The target is a DNA-binding response regulator of the OmpR family from Salinibacter ruber.

Target sequence: MNDTQARILLIEGNEVHARATRNCLEKWHDVVLSSSVEEALDRFVPSDFDLLIIDWRLPGESGLSFAHDLQEGLGGEDLPIMMQTSEDRAKYVREAVEAGVDDYVVKPVRCETLRERVALLLEPSPACPQIAL

Starting minibinder sequence: PPETPESRRLAAESKSYLEQITKAAVAKGLNMKEVLKQIAEFKVQIEEAGYDEAKKRAIIAGLKAYLGLVEQ

This is the structural model for those sequences.
Amino acid sequence: MNDTQARILLIEGNEVHARATRNCLEKWHDVVLSSSVEEALDRFVPSDFDLLIIDWRLPGESGLSFAHDLQEGLGGEDLPIMMQTSEDRAKYVREAVEAGVDDYVVKPVRCETLRERVALLLEPSPACPQIAL
Amino acid sequence: PPETPESRRLAAESKSYLEQITKAAVAKGLNMKEVLKQIAEFKVQIEEAGYDEAKKRAIIAGLKAYLGLVEQ
Repeated sequence: MNDTQARILLIEGNEVHARATRNCLEKWHDVVLSSSVEEALDRFVPSDFDLLIIDWRLPGESGLSFAHDLQEGLGGEDLPIMMQTSEDRAKYVREAVEAGVDDYVVKPVRCETLRERVALLLEPSPACPQIAL
Repeated sequence: PPETPESRRLAAESKSYLEQITKAAVAKGLNMKEVLKQIAEFKVQIEEAGYDEAKKRAIIAGLKAYLGLVEQ
């Protein structure tokens, strides 16, 4: 149950996708849109937000590159990162993991699923099992 | 090995288990960053297996085992 409103930065270069994503979330959260990393950083700092939702492919700096910058201490190492992308190949998922993203969502995604994944990132989580293959 | 109908079936089954793992992890409230690491490793194995049916079956066994752990 969402009883705490969060402030979410959504960086998405496609206006239709950006509005669709905001529409899924805006009843529960304050969603701030930017069309690029550069636009977002002109107006905000990472500590202004509780969650970053970012597309991999952006005009200017890519979402992957920005995730990497935040991991290396650009002032946002505590900011959960959800990467959204149409790419589902293992190489790209692994690169996102290495850049420190907290969740990786392949488009298209249903609003219910998006809301559940967002809620999960906004809360402390228990450790999960890992196995070697 | 060449692609066969069985190889395609095994690929679809692998994809289904990955989806089930993700759903179970969300339902359990698990740390998705850690789940994503495991998903990425499985995806690498699936891709490296190509059309090798024996390797695909081994990977599916691993997927089943991990799903069981997540659902505990």

Every structure and binding outcome described here is a computational prediction, not a measurement.

What does the swap Q38Y do in the binder's second helix? It is predicted to boost binding. Q38 lies against target Q130 and hydrogen-bonds to the backbone of I131. Tyrosine keeps both interactions, adds a hydrogen bond to Q130 and reaches C128 and L133, so its ring probably covers more of the target's C-terminal tail. This variant becomes the parent sequence, the design on which the next step builds.

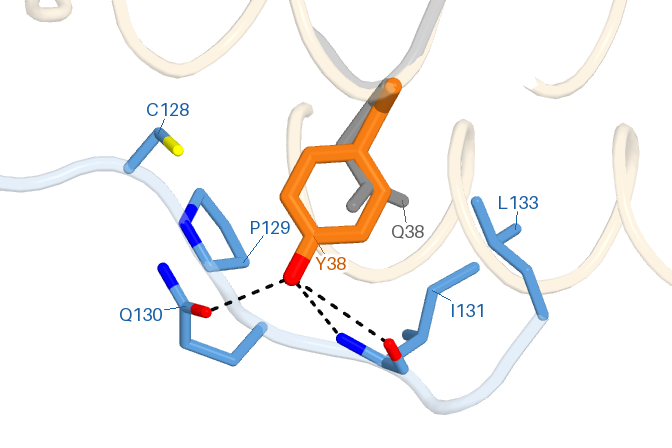
Q38Y beside target residues C128 to L133, with the old side chain gray, the new one orange and the target's residues blue. Throughout, dashed lines are the polar contacts of just the one model drawn; only those that persist from model to model count as bonds in the text.

How does K43M, farther along that helix, compare? Predicted affinity is much lower. K43 hydrogen-bonds to the backbone of target D88 and rests on A90 and V93, whereas methionine retains only A90. The binder also shifts, losing the contacts of its G29 and L30 with the tail. The swap is dropped.

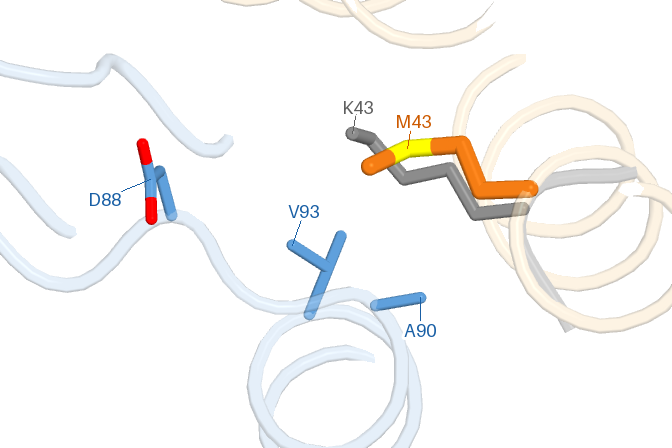
K43M with target D88, A90 and V93.

What follows from pairing Y38K with E41M, a helical turn apart? The modelled interface deteriorates sharply, so the parent sequence stays. Of tyrosine's partners on the target, lysine keeps only L133. E41 forms a salt bridge with target R94 and touches L133, while the uncharged methionine finds no lasting partner. Either loss could be responsible.

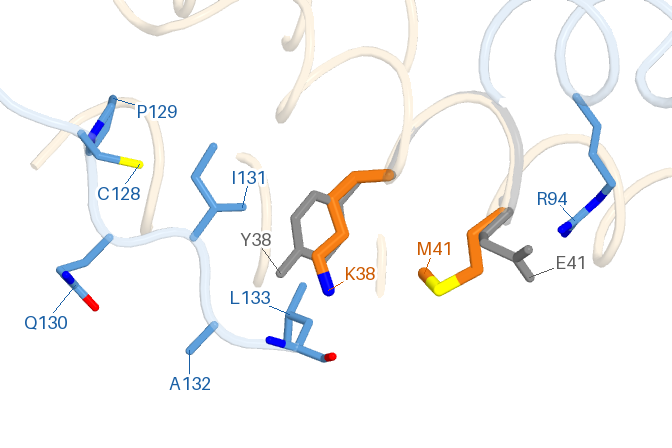
Y38K and E41M with target R94 and C128 to L133.

Does it help to combine Y38L with L69W in the third helix? The pair is computed to be highly unfavorable and is discarded. L38 loses tyrosine's hold on the target's tail, and W69 gives up leucine's contacts with P129 and I131. Both new residues are hydrophobic, which suggests that this surface also requires a particular shape.

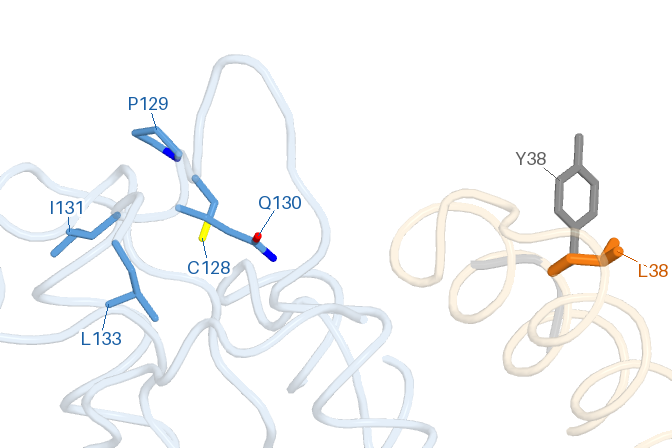
Y38L with target residues C128 to L133.

What about K37F in the second helix? It is predicted to diminish binding greatly and is not kept. K37 rests on target V97, but with phenylalanine there is no reliable model of the complex. A rigid ring may fit poorly where a flexible chain lies, though the contacts cannot confirm this.

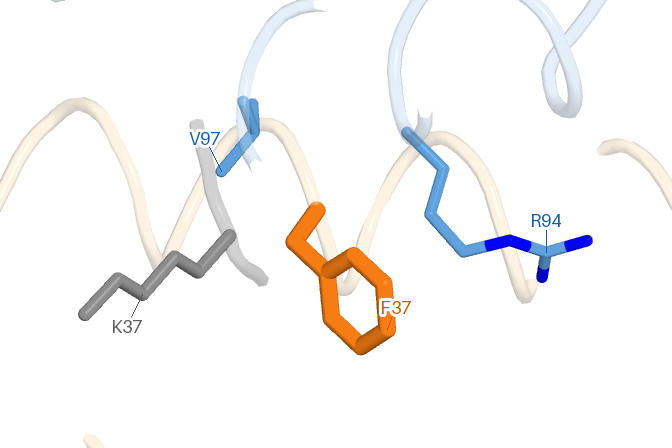
K37F with target R94 and V97.

How does the charge reversal E34K fare, near the start of that helix? Predicted affinity falls far below that of the parent sequence, which is retained. E34 touches target C128 and hydrogen-bonds to its backbone, while the lysine variant has no dependable placement. Lysine cannot accept a hydrogen bond as glutamate can, but the cause remains uncertain.

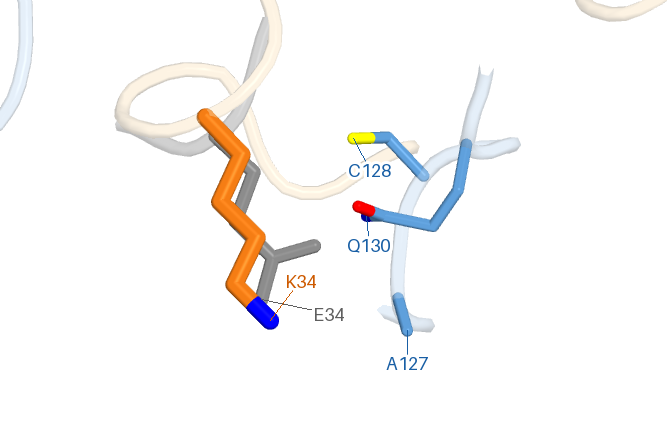
E34K, overlaid on the parent's pose, with target A127, C128 and Q130.

What happens when K37M and E41Y arrive together on the second helix? The modelled interface deteriorates severely, and neither is kept. The swaps replace the lysine lying on target V97 and remove the charge that pairs with R94. No trustworthy arrangement emerges, and their effects cannot be separated.

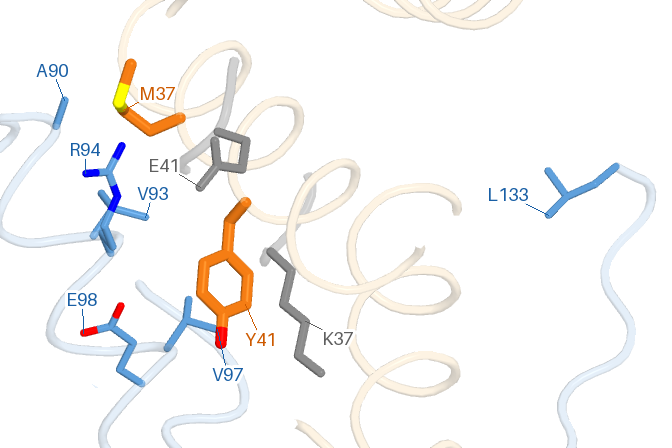
K37M and E41Y amid target A90, V93, R94, V97, E98 and L133.

Is Y38W, a change to a larger ring, favorable? It is computed to be unfavorable, so tyrosine stays. Tryptophan still covers target Q130, I131 and L133, but loses C128 and tyrosine's hydrogen bonds. Binder F42 also leaves I131, suggesting that the extra bulk disturbs the fit of its neighbors.

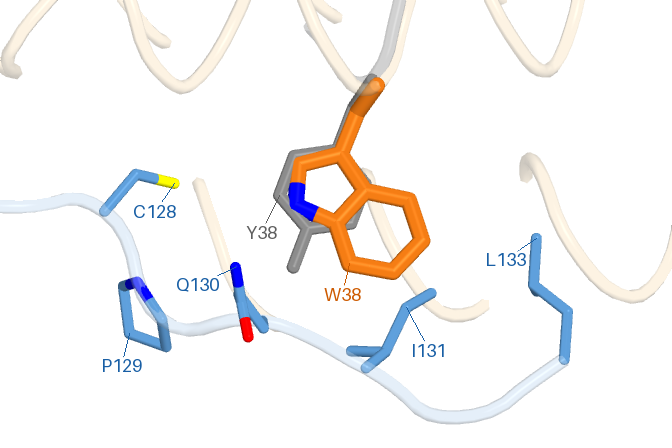
Y38W with target residues C128 to L133.

What comes of G29Y, in the loop before the second helix, together with E47F within that helix? Predicted affinity is far lower, and the parent sequence stands. G29 makes a backbone hydrogen bond to target S125, and E47 bonds to the backbone of A90. With the rings in place, the binder's position is uncertain. Crowding of the loop or loss of glutamate's bond could each contribute.

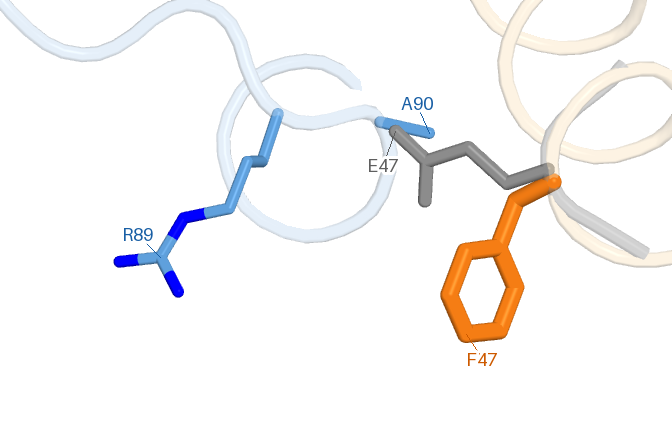
E47F, overlaid on the parent's pose, with target R89 and A90.

And E34G in the second helix with K56Q in the third? The modelled interface improves, and both swaps enter the parent sequence. Glycine gives up glutamate's hydrogen bond and only grazes target C128, while position 56 has no persistent target contact before or after. The contacts do not explain the gain, and neither swap can take the credit alone. The bond from E34 appears dispensable, so its loss is an incomplete explanation for E34K.

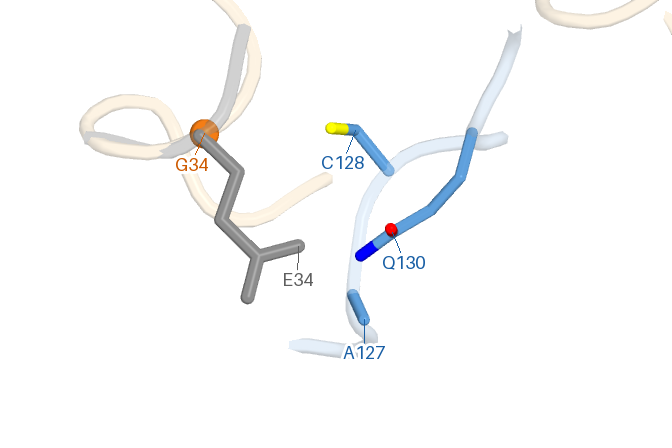
E34G with target A127, C128 and Q130.

How do K33L and E41D, both in the second helix, affect the design? They are predicted to diminish binding heavily and are set aside. K33 forms a salt bridge with target D102 and a hydrogen bond to the backbone of G100, neither possible for a leucine side chain. Aspartate keeps E41's charge but may be too short for R94. These reasons are tentative, since the variant yields no credible complex.

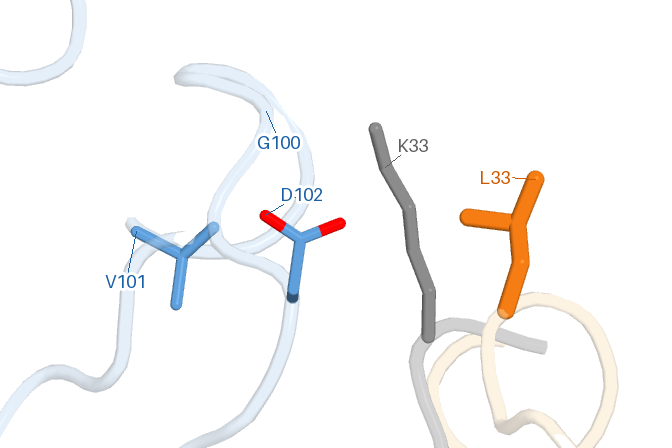
K33L, overlaid on the parent's pose, with target G100, V101 and D102.

What does L36I do, given that it only rearranges a side chain in the second helix? It is computed to be strongly unfavorable, and leucine remains. L36 nestles among target V93, V97, D103 and Y104, whereas the isoleucine variant cannot be placed with confidence. Branching closer to the backbone may spoil a snug fit.

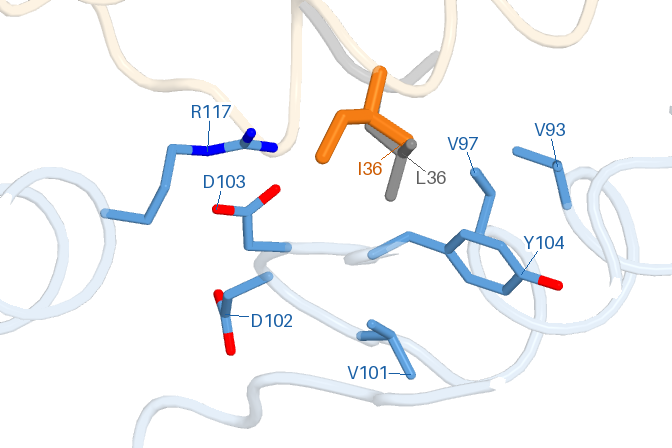
L36I, overlaid on the parent's pose, with target V93, V97, V101 to Y104 and R117.

How does Y38L perform alongside E41H on the same helix? Predicted affinity is much lower, and both are dropped. The pair removes the ring lying along the target's tail and the negative charge facing R94. The resulting model is too uncertain to show which matters more.

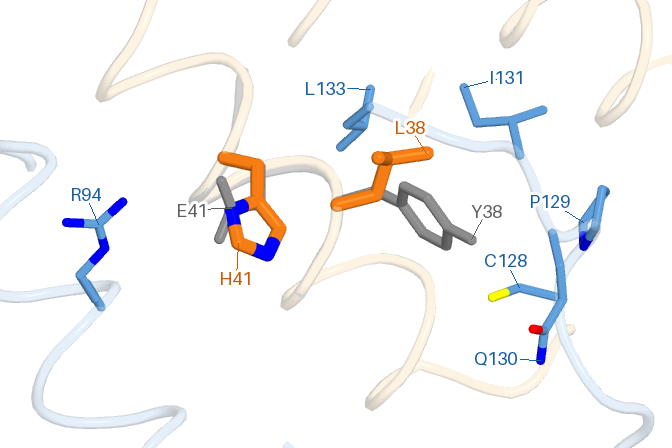
Y38L and E41H, overlaid on the parent's pose, with target R94 and C128 to L133.

What is the effect of Y38V alone? The modelled interface deteriorates markedly, leaving the parent sequence unchanged. Valine touches only target I131, without tyrosine's hydrogen bond to that backbone, and binder E41 loses L133. Valine is probably too short to span the tail.

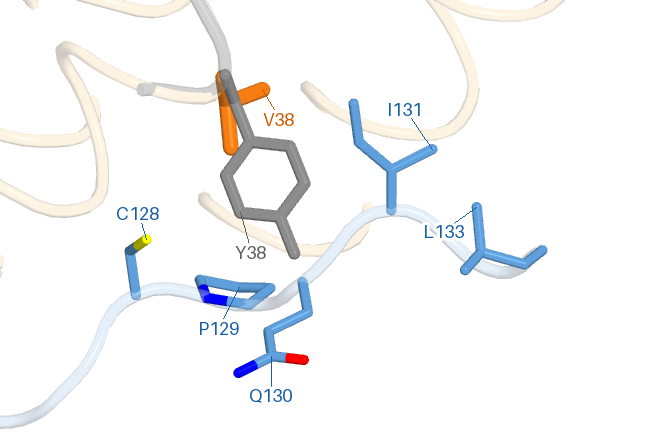
Y38V with target residues C128 to L133.

What results from K33G and Q45R, toward opposite ends of the second helix? The combination is predicted to diminish binding and is not carried forward. Glycine preserves the backbone hydrogen bond with target D102 but loses the salt bridge and the bond to G100. Where Q45 only brushes target L133, arginine lies against it and bonds to its backbone. That gain apparently fails to offset the losses.

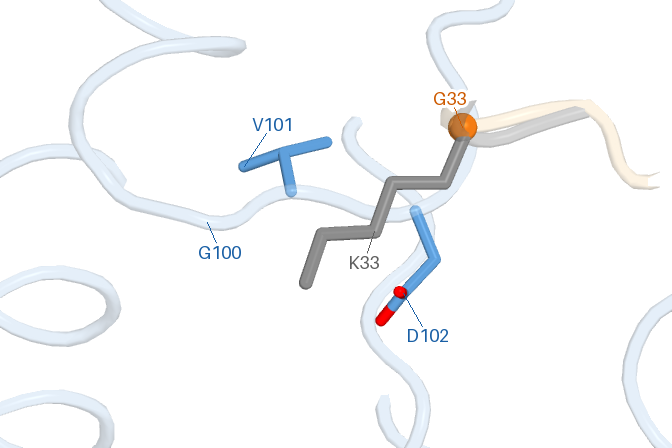
K33G with target G100, V101 and D102.

How do adjacent arginines, K37R and Y38R, fare? Predicted affinity drops steeply, so the parent sequence holds. R37 still rests on target V97, but R38 trades tyrosine's broad contact for a glancing one with A132 and L133. The salt bridge from binder E41 to target R94 also disappears. The contacts point toward position 38, without isolating it.

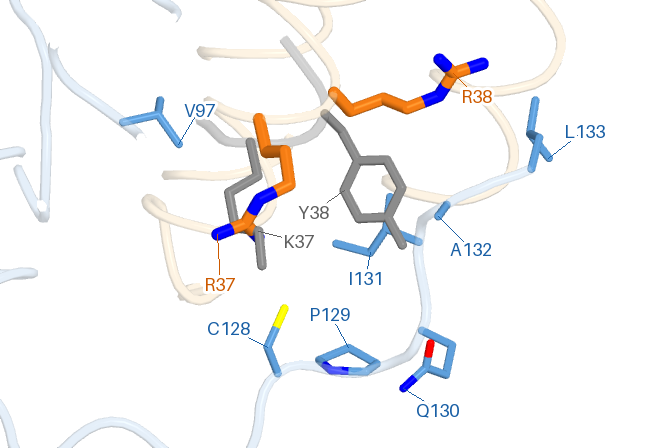
K37R and Y38R with target V97 and C128 to L133.

What does K43M do now that the parent sequence carries G34 and Q56? It is predicted to boost binding and is kept. The hydrogen bond to target D88 is lost, but this time methionine holds both A90 and V93, small nonpolar residues that suit its chemistry. The opposite result earlier suggests that its value depends on whether the rest of the binder lets it sit there without shifting.

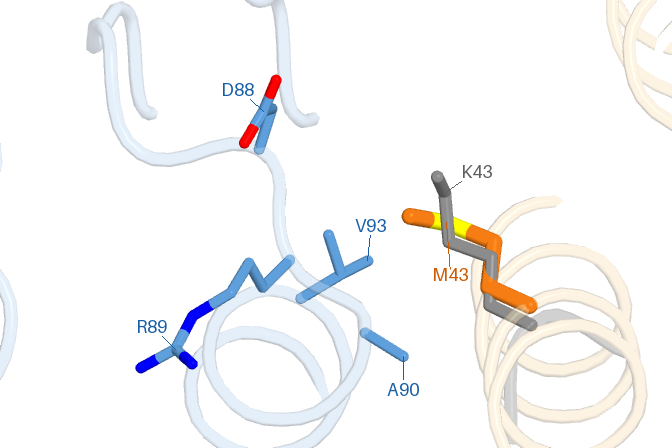
K43M with target D88, R89, A90 and V93.

What about K37G in the second helix with Y66R in the third? The pair is computed to be very unfavorable and is discarded. Glycine, unlike lysine, scarcely reaches target V97, and it may also loosen the helix. Y66 lies on target P129 and I131 and hydrogen-bonds to the backbone of P129, while arginine makes no stable contact. Either swap could account for the decline.

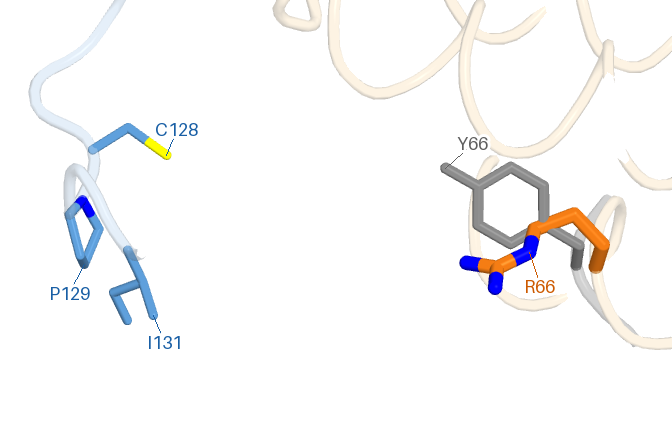
Y66R with target C128, P129 and I131.

The best design overall carries E34G, Q38Y, K43M and K56Q. Its interface is modelled with confidence, and its predicted affinity is much higher than that of the starting design.

Final sequence: PPETPESRRLAAESKSYLEQITKAAVAKGLNMKGVLKYIAEFMVQIEEAGYDEAKQRAIIAGLKAYLGLVEQ

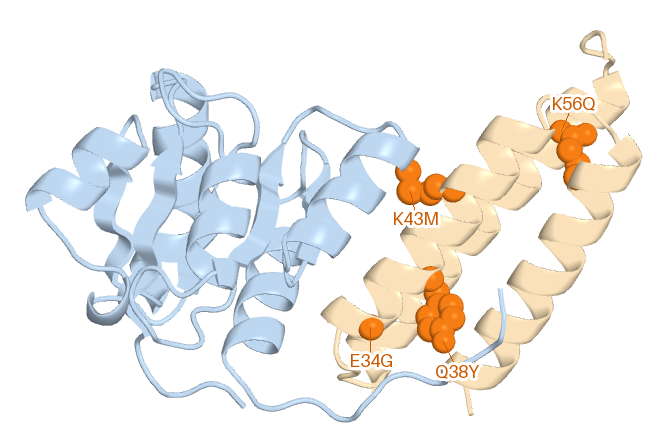
The whole final complex, with the target pale blue, the binder pale orange and side chains that differ from the start as orange spheres.

The predictions favor a binder whose second helix engages both the target's body and its tail. Against the tail, they favor tyrosine at binder position 38, which combines a broad ring with hydrogen bonding, supported by F42, Y66 and L69. Against the body, they favor leucine at 36 and a slender, flexible chain such as lysine at 37. Methionine at 43 is favored over target A90 and V93, but only in the design that also has G34 and Q56.

Binder K33 and E41 supply charges complementary to target D102 and R94, and G29 and E47 hydrogen-bond to S125 and A90. All seem worth preserving, although they are changed only in paired swaps. The clearest things to avoid, according to the predictions, are lysine at 34, isoleucine at 36, phenylalanine at 37, and valine or tryptophan at 38.